# Fitting a helical minibinder to a Spirochaetota response regulator

The binder covers a mostly helical surface of its target, a response regulator from Spirochaetota. Aliphatic and aromatic side chains form a hydrophobic patch there, extended by a loop phenylalanine and bordered by charged residues. The 69-residue binder lays two helices against it. All structures and binding outcomes here come from computational prediction, not from measurement.

Target sequence: MSHHFTILLVEDDDAVRLSLRDFLKHKGYTVLVASEGVGAIRQLLDHPVDLIITDYRMEIFGGDYWIRFLEKFLPSMAVLVTSGFLQPEFPVSYPVIYKPFDYHEIVQKIEEIRRKKEDRHDGRLP

Starting binder sequence: SPNMSPAEQEREQLRKDIATLKELIKLDNRLLARMIAASGGKETQAVKDARADIAESKRILKEKQEALQ

The predicted pose of the binder on its target:
Amino acid sequence: MSHHFTILLVEDDDAVRLSLRDFLKHKGYTVLVASEGVGAIRQLLDHPVDLIITDYRMEIFGGDYWIRFLEKFLPSMAVLVTSGFLQPEFPVSYPVIYKPFDYHEIVQKIEEIRRKKEDRHDGRLP
Amino acid sequence: SPNMSPAEQEREQLRKDIATLKELIKLDNRLLARMIAASGGKETQAVKDARADIAESKRILKEKQEALQ
């Protein structure tokens, strides 16, 4: 297993963000964090990122800016969306895990995504 | 602030929105430049969509700046 799998975790709830970060670090991932979209973009500019785990609705400019940003600016980025809703108001092309979720369920999904990236020979990193 | 009137709260929110949007546009332009370099300078559909999103953000910024005056 590569030691270089970097996750950007975007979560506005401080307790959830730190708890999940620490759990994923314990599982051997490199974890970057942001509490909102501006901070997330700064992390993306400063670091290579293999996977973004993000809340579906981030509190910036009406809630859908962040997902639209990912689709337009990072079309090849692997993204895992967490959501408290059964169905989004608009299509989401990314895998979704609905809250409440088991942290082991997230790890299983991360490893599925990692395997798919390795099979595809992904070269989209900046 | 605990002493702000509703009108003052709205103006303060506008100032915060303006500052955030300026920073987002700056960061988005940096990411757009990386997208263009990654495509070898080609105007792919992804690049066109990103340009349109930045243009919309600039339009919204102008609206909020006008609302603040």

Each trial makes substitutions in the reference, meaning the best binder so far, which is initially the starting design.

## Trial 1: R30V

Binder Arg30, in the first helix, rests against target Leu45. Would swapping the reference for the R30V variant improve binding?

Prediction: No, it is a large setback. The variant has no reliable binding pose. Valine may be too short to cover Leu45, and its branching near the backbone suits helices poorly.

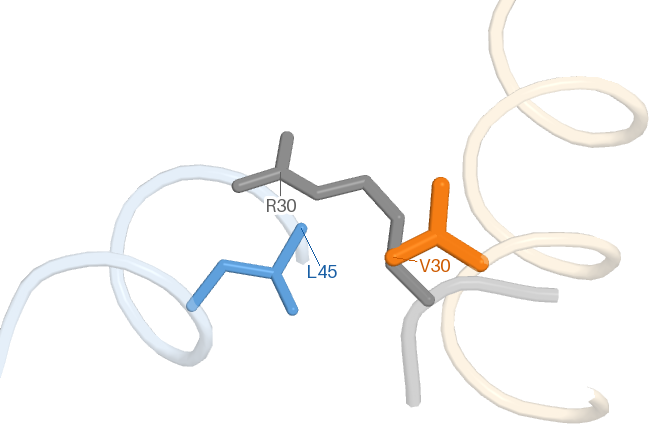
R30V beside target Leu45, with the old side chain gray, the new one orange and the target's residues blue. These views use one predicted model apiece and draw its polar contacts as dashes; some don't hold up in repeat predictions, and the text doesn't count them.

## Trial 2: L31K and A50T

Binder Leu31 touches target Leu45 and Phe69, while Ala50, in the binder's second helix, meets target Phe73. What do L31K and A50T do to binding?

Prediction: They weaken it greatly. No dependable complex emerges. Burying lysine's charge in the hydrophobic patch is a plausible cause, though threonine may contribute.

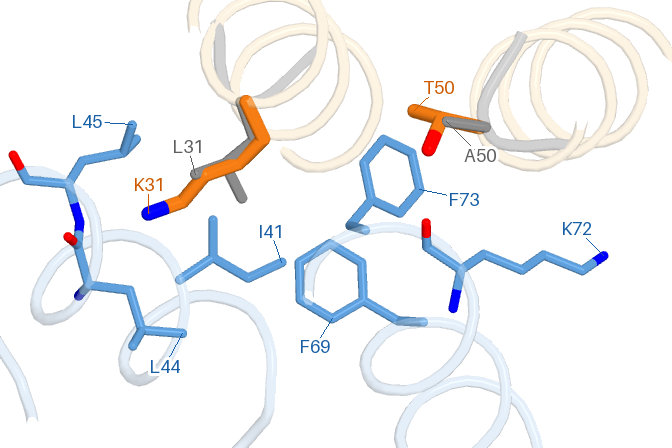
L31K and A50T, overlaid on the reference pose, near target Leu45, Phe69 and Phe73.

## Trial 3: D17E and R34K

Binder Asp17 contacts target Phe61, and binder Arg34 lies against target Leu45 and hydrogen-bonds to its backbone. With D17E and R34K, is the binder stronger or weaker?

Prediction: Much weaker. Its placement becomes uncertain. Both substitutions preserve charge, so side-chain reach or hydrogen-bond geometry probably matters at one or both positions.

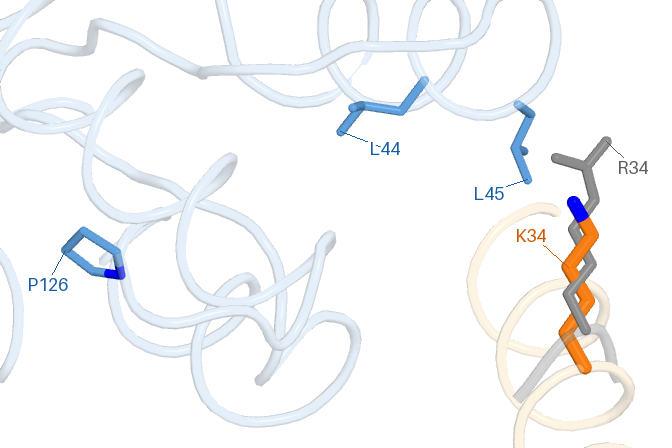
R34K beside target Leu44 and Leu45.

## Trial 4: L21Q

Binder Leu21, in the first helix, sits against the target's loop residue Phe61. Would L21Q improve on the reference?

Prediction: No, it falls far behind. The binder finds no convincing pose, perhaps because a polar amide covers the aromatic ring less favorably than leucine does.

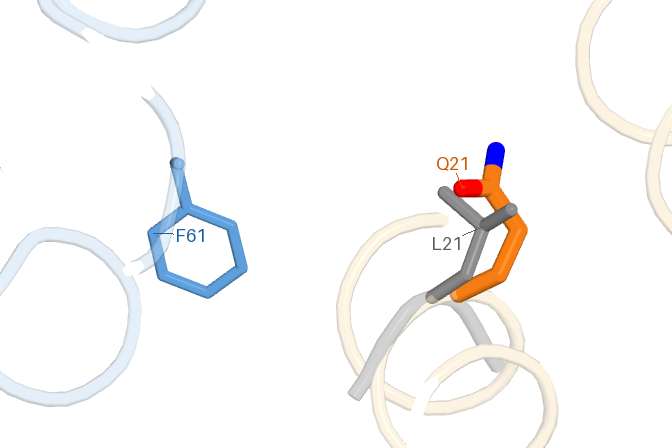
L21Q beside target Phe61.

## Trial 5: D28M and R30F

Binder Asp28 hydrogen-bonds to target Tyr65 and touches target Phe69 and Phe73; binder Arg30 contacts target Leu45. How do D28M and R30F affect binding?

Prediction: They weaken it sharply. The pose is too uncertain to show new contacts. Two charged side chains become hydrophobic at once, and their effects cannot be separated.

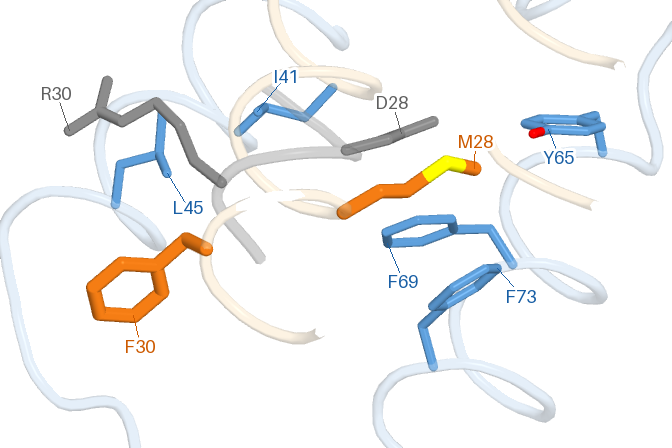
D28M and R30F near target Leu45, Tyr65, Phe69 and Phe73.

## Trial 6: M35E

Binder Met35, late in the first helix, leans on target Phe73. Would M35E give a stronger or weaker binder?

Prediction: Far weaker. No trustworthy arrangement is found. Glutamate likely pays a penalty for shedding water beside a ring that nonpolar methionine covers easily.

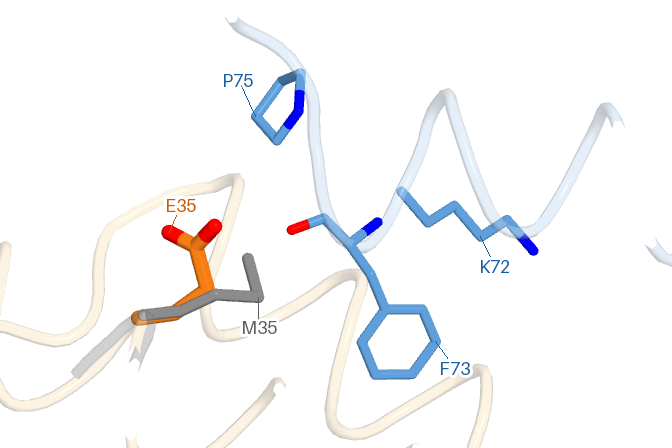
M35E, overlaid on the reference pose, near target Lys72, Phe73 and Pro75.

## Trial 7: D53V

Binder Asp53, in the second helix, forms a salt bridge with target Arg68 and touches target Phe73. Would switching to D53V improve binding?

Prediction: Yes, and this variant becomes the reference. Val53 contacts target Tyr65, Lys72 and Phe73, and binder Asp49 now meets Lys72 too. In this setting, broader packing appears to outweigh the lost salt bridge.

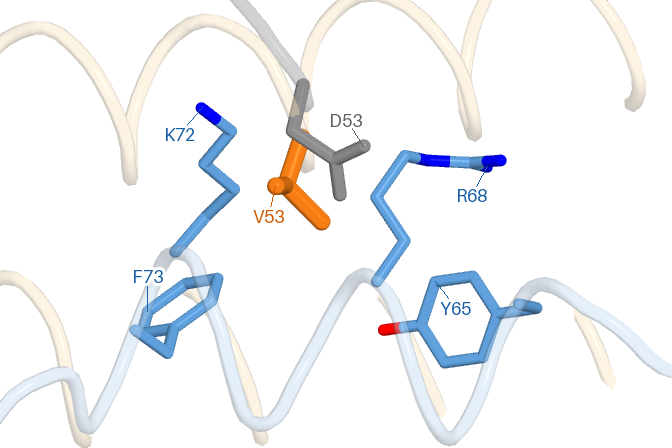
D53V among target Tyr65, Arg68, Lys72 and Phe73.

## Trial 8: A50I

Binder Ala50 presents its methyl group to target Phe73. What does A50I do to binding?

Prediction: It weakens binding greatly. Ile50 still touches Phe73, as binder Asp49 now does, and binder Arg30 gains a salt bridge with target Asp46. Binder Asp17 loses target Phe61, and binder Asp28 loses target Phe69 and Phe73. These mixed changes do not explain the drop; isoleucine's branching near the backbone may fit badly.

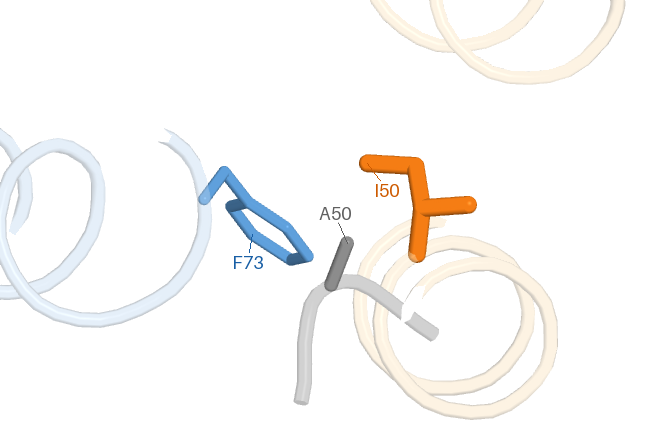
A50I beside target Phe73.

## Trial 9: A46M and E56D

In the binder's second helix, Ala46 only grazes target Lys72, and Glu56 has no consistent partner. Do A46M and E56D make a stronger or weaker binder?

Prediction: Neither; it is comparable, and the reference stays. Met46 reaches target Pro75, and Asp56 forms a salt bridge with target Arg68. These peripheral contacts may be too exposed to add much.

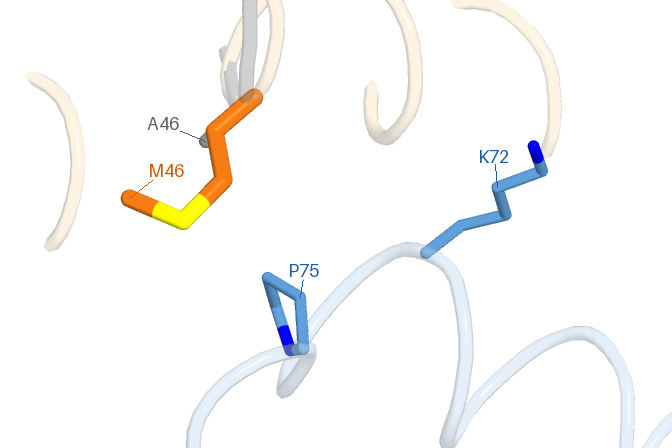
A46M near target Lys72 and Pro75.

## Trial 10: D28L

Binder Asp28 still hydrogen-bonds to target Tyr65 and contacts target Phe69 and Phe73. Would D28L improve on the reference?

Prediction: No, it is a lateral change and is not kept. Leu28 retains both phenylalanine contacts. Binder Ser57 takes over hydrogen bonding to Tyr65 and binder Glu56 pairs with target Arg68, while binder Asp17 loses target Phe61. Gains and losses seem to cancel.

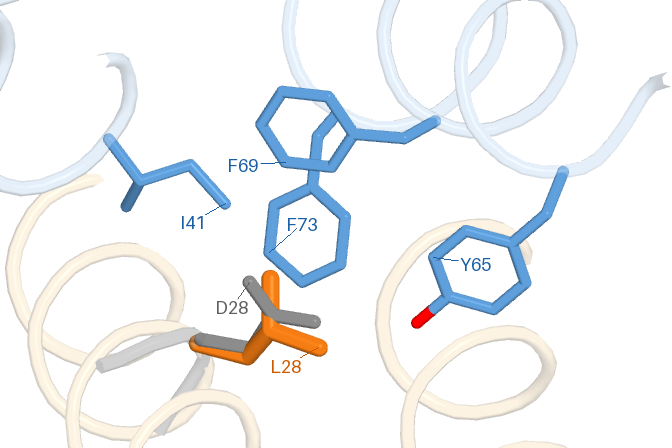
D28L among target Ile41, Tyr65, Phe69 and Phe73.

## Trial 11: L27N and L31F

Binder Leu27 contacts target Val38, Ile41 and Leu45; binder Leu31 contacts target Leu45, Phe69 and Phe73. What do L27N and L31F do to binding?

Prediction: They weaken it. Phe31 adds target Ile41, Leu44 and Leu74, but Asn27 loses Val38. Placing a polar amide on this aliphatic surface may cost more than the larger ring returns.

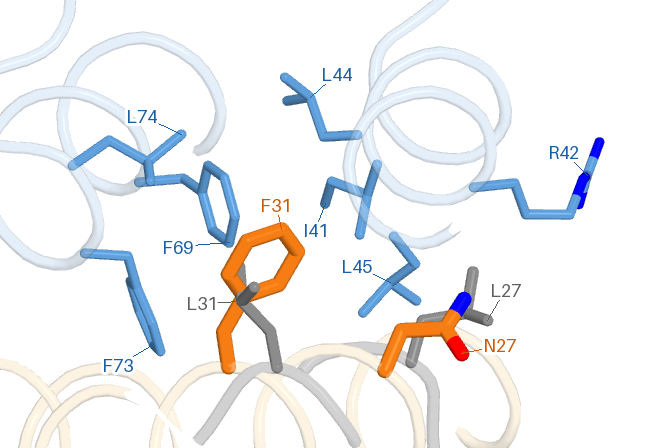
L27N and L31F near target Ile41, Leu44, Leu45, Phe69, Phe73 and Leu74.

## Trial 12: K64L

Binder Lys64, late in the second helix, lies against target Phe61. Is the K64L variant a stronger or weaker binder?

Prediction: Much weaker. Leu64 makes no lasting target contact, and binder Val53 loses target Tyr65. Lysine's long chain probably reaches a ring that leucine cannot.

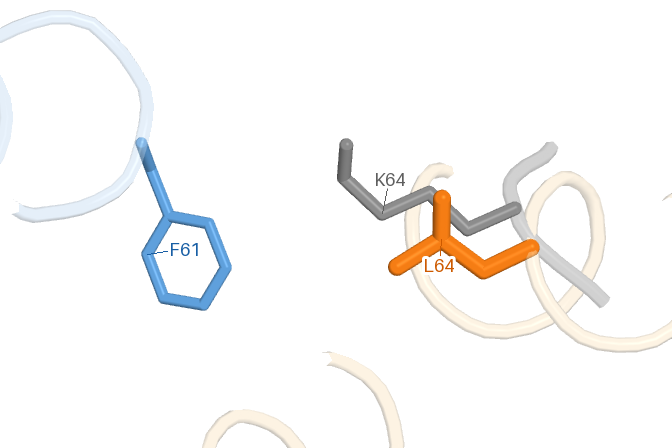
K64L with target Phe61.

## Trial 13: L31F and A50L

Binder Leu31 touches target Leu45, Phe69 and Phe73, sharing the last with binder Ala50. Would adopting L31F and A50L improve binding?

Prediction: Yes, and both join D53V in the reference. Phe31 extends to target Leu74, while binder Leu50 and Asp49 contact Phe73. Binder Arg30 gains a salt bridge with target Asp46, though binder Asp28 loses both phenylalanines and binder Val53 loses target Lys72. The larger pair may fill the patch better, but neither earns the credit alone.

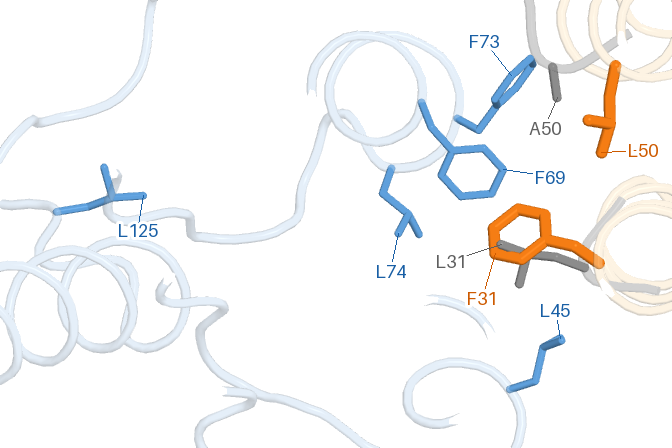
L31F and A50L near target Leu45, Phe69, Phe73 and Leu74.

## Trial 14: D28L and V53D

Binder Asp28 now only hydrogen-bonds to target Tyr65, and binder Val53 touches target Tyr65 and Phe73. How do D28L and V53D affect binding?

Prediction: They strengthen it, and both are carried forward. Leu28 contacts target Phe69, while the restored Asp53 hydrogen-bonds to Tyr65 and forms a salt bridge with target Lys72. Binder Asp49 gives up Lys72, and binder Leu24 loses Tyr65. The substitutions seem complementary, putting leucine on the patch while keeping a polar partner for the tyrosine.

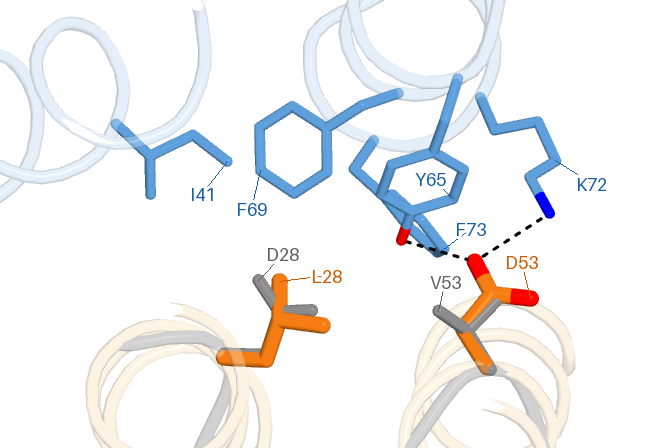
D28L and V53D among target Tyr65, Phe69, Lys72 and Phe73.

## Trial 15: D17Y and T20F

Binder Asp17 and Thr20, a helical turn apart, both touch target Phe61. Would D17Y and T20F give a stronger or weaker binder?

Prediction: Weaker. Phe20 reaches target Val38, Ile60 and Phe61, but Tyr17 finds no stable contact and binder Leu21 loses Phe61. The added bulk may disturb the fit around this loop.

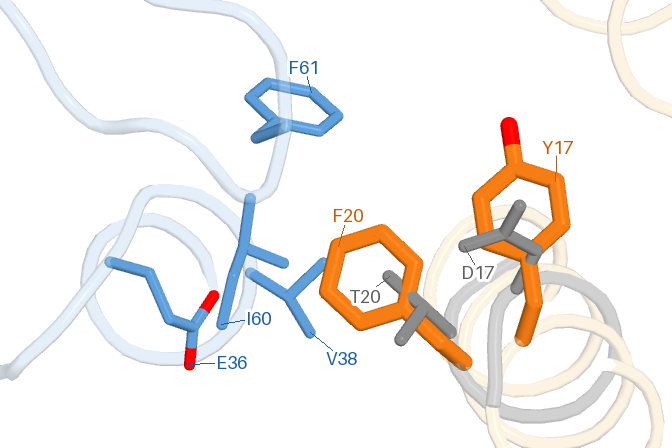
D17Y and T20F near target Val38, Ile60 and Phe61.

## Trial 16: T20I and L28D

Binder Thr20 contacts target Phe61, and binder Leu28 contacts target Phe69. Would T20I with L28D improve on the reference?

Prediction: No, it is a large setback. Ile20 only brushes target Val38 and Phe61, and Asp28 trades Phe69 for a hydrogen bond to target Tyr65. Lost packing, or repulsion from binder Asp53, may be responsible, but neither substitution is tested alone here.

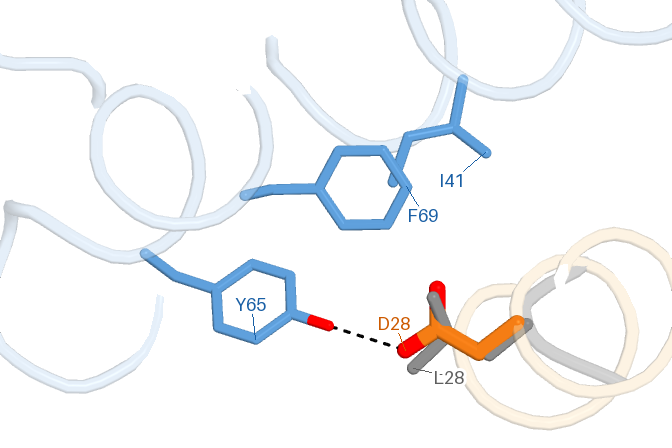
L28D near target Ile41, Tyr65 and Phe69.

## The final design

The best design comes from trial 14 and differs from the start by D28L, L31F and A50L. It is predicted to bind far better than the starting design, with a confidently modelled interface.

Final binder sequence: SPNMSPAEQEREQLRKDIATLKELIKLLNRFLARMIAASGGKETQAVKDLRADIAESKRILKEKQEALQ

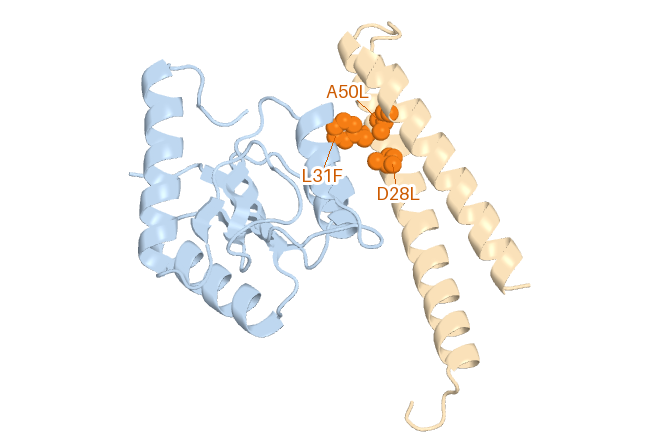
The final complex, with the target pale blue, the binder pale orange and the side chains that differ from the start as orange spheres.

## What this target wants from a binder

The predictions favor a hydrophobic center. Binder Leu24 and Leu27 cover the area around target Val38, while binder Leu28, Phe31, Met35 and Leu50 together cover target Leu45, Phe69, Phe73 and Leu74. Around target Phe61, the favored binder residues are modestly sized Asp17 and Thr20, nonpolar Leu21 and long Lys64.

At the rim, the models favor polar partners: binder Glu23 with target Arg42, binder Arg30 with target Asp46, binder Arg34 with the backbone of target Leu45, and binder Asp53 with target Tyr65 and Lys72.

They disfavor variants with polar replacements at binder positions 21, 27, 31 or 35, paired aromatics at 17 and 20, or branching near the backbone at 30 or 50, although several of these lessons rest on double substitutions. Positions are best judged together: Leu28 is neutral in one background, yet part of a predicted improvement alongside Phe31, Leu50 and Asp53.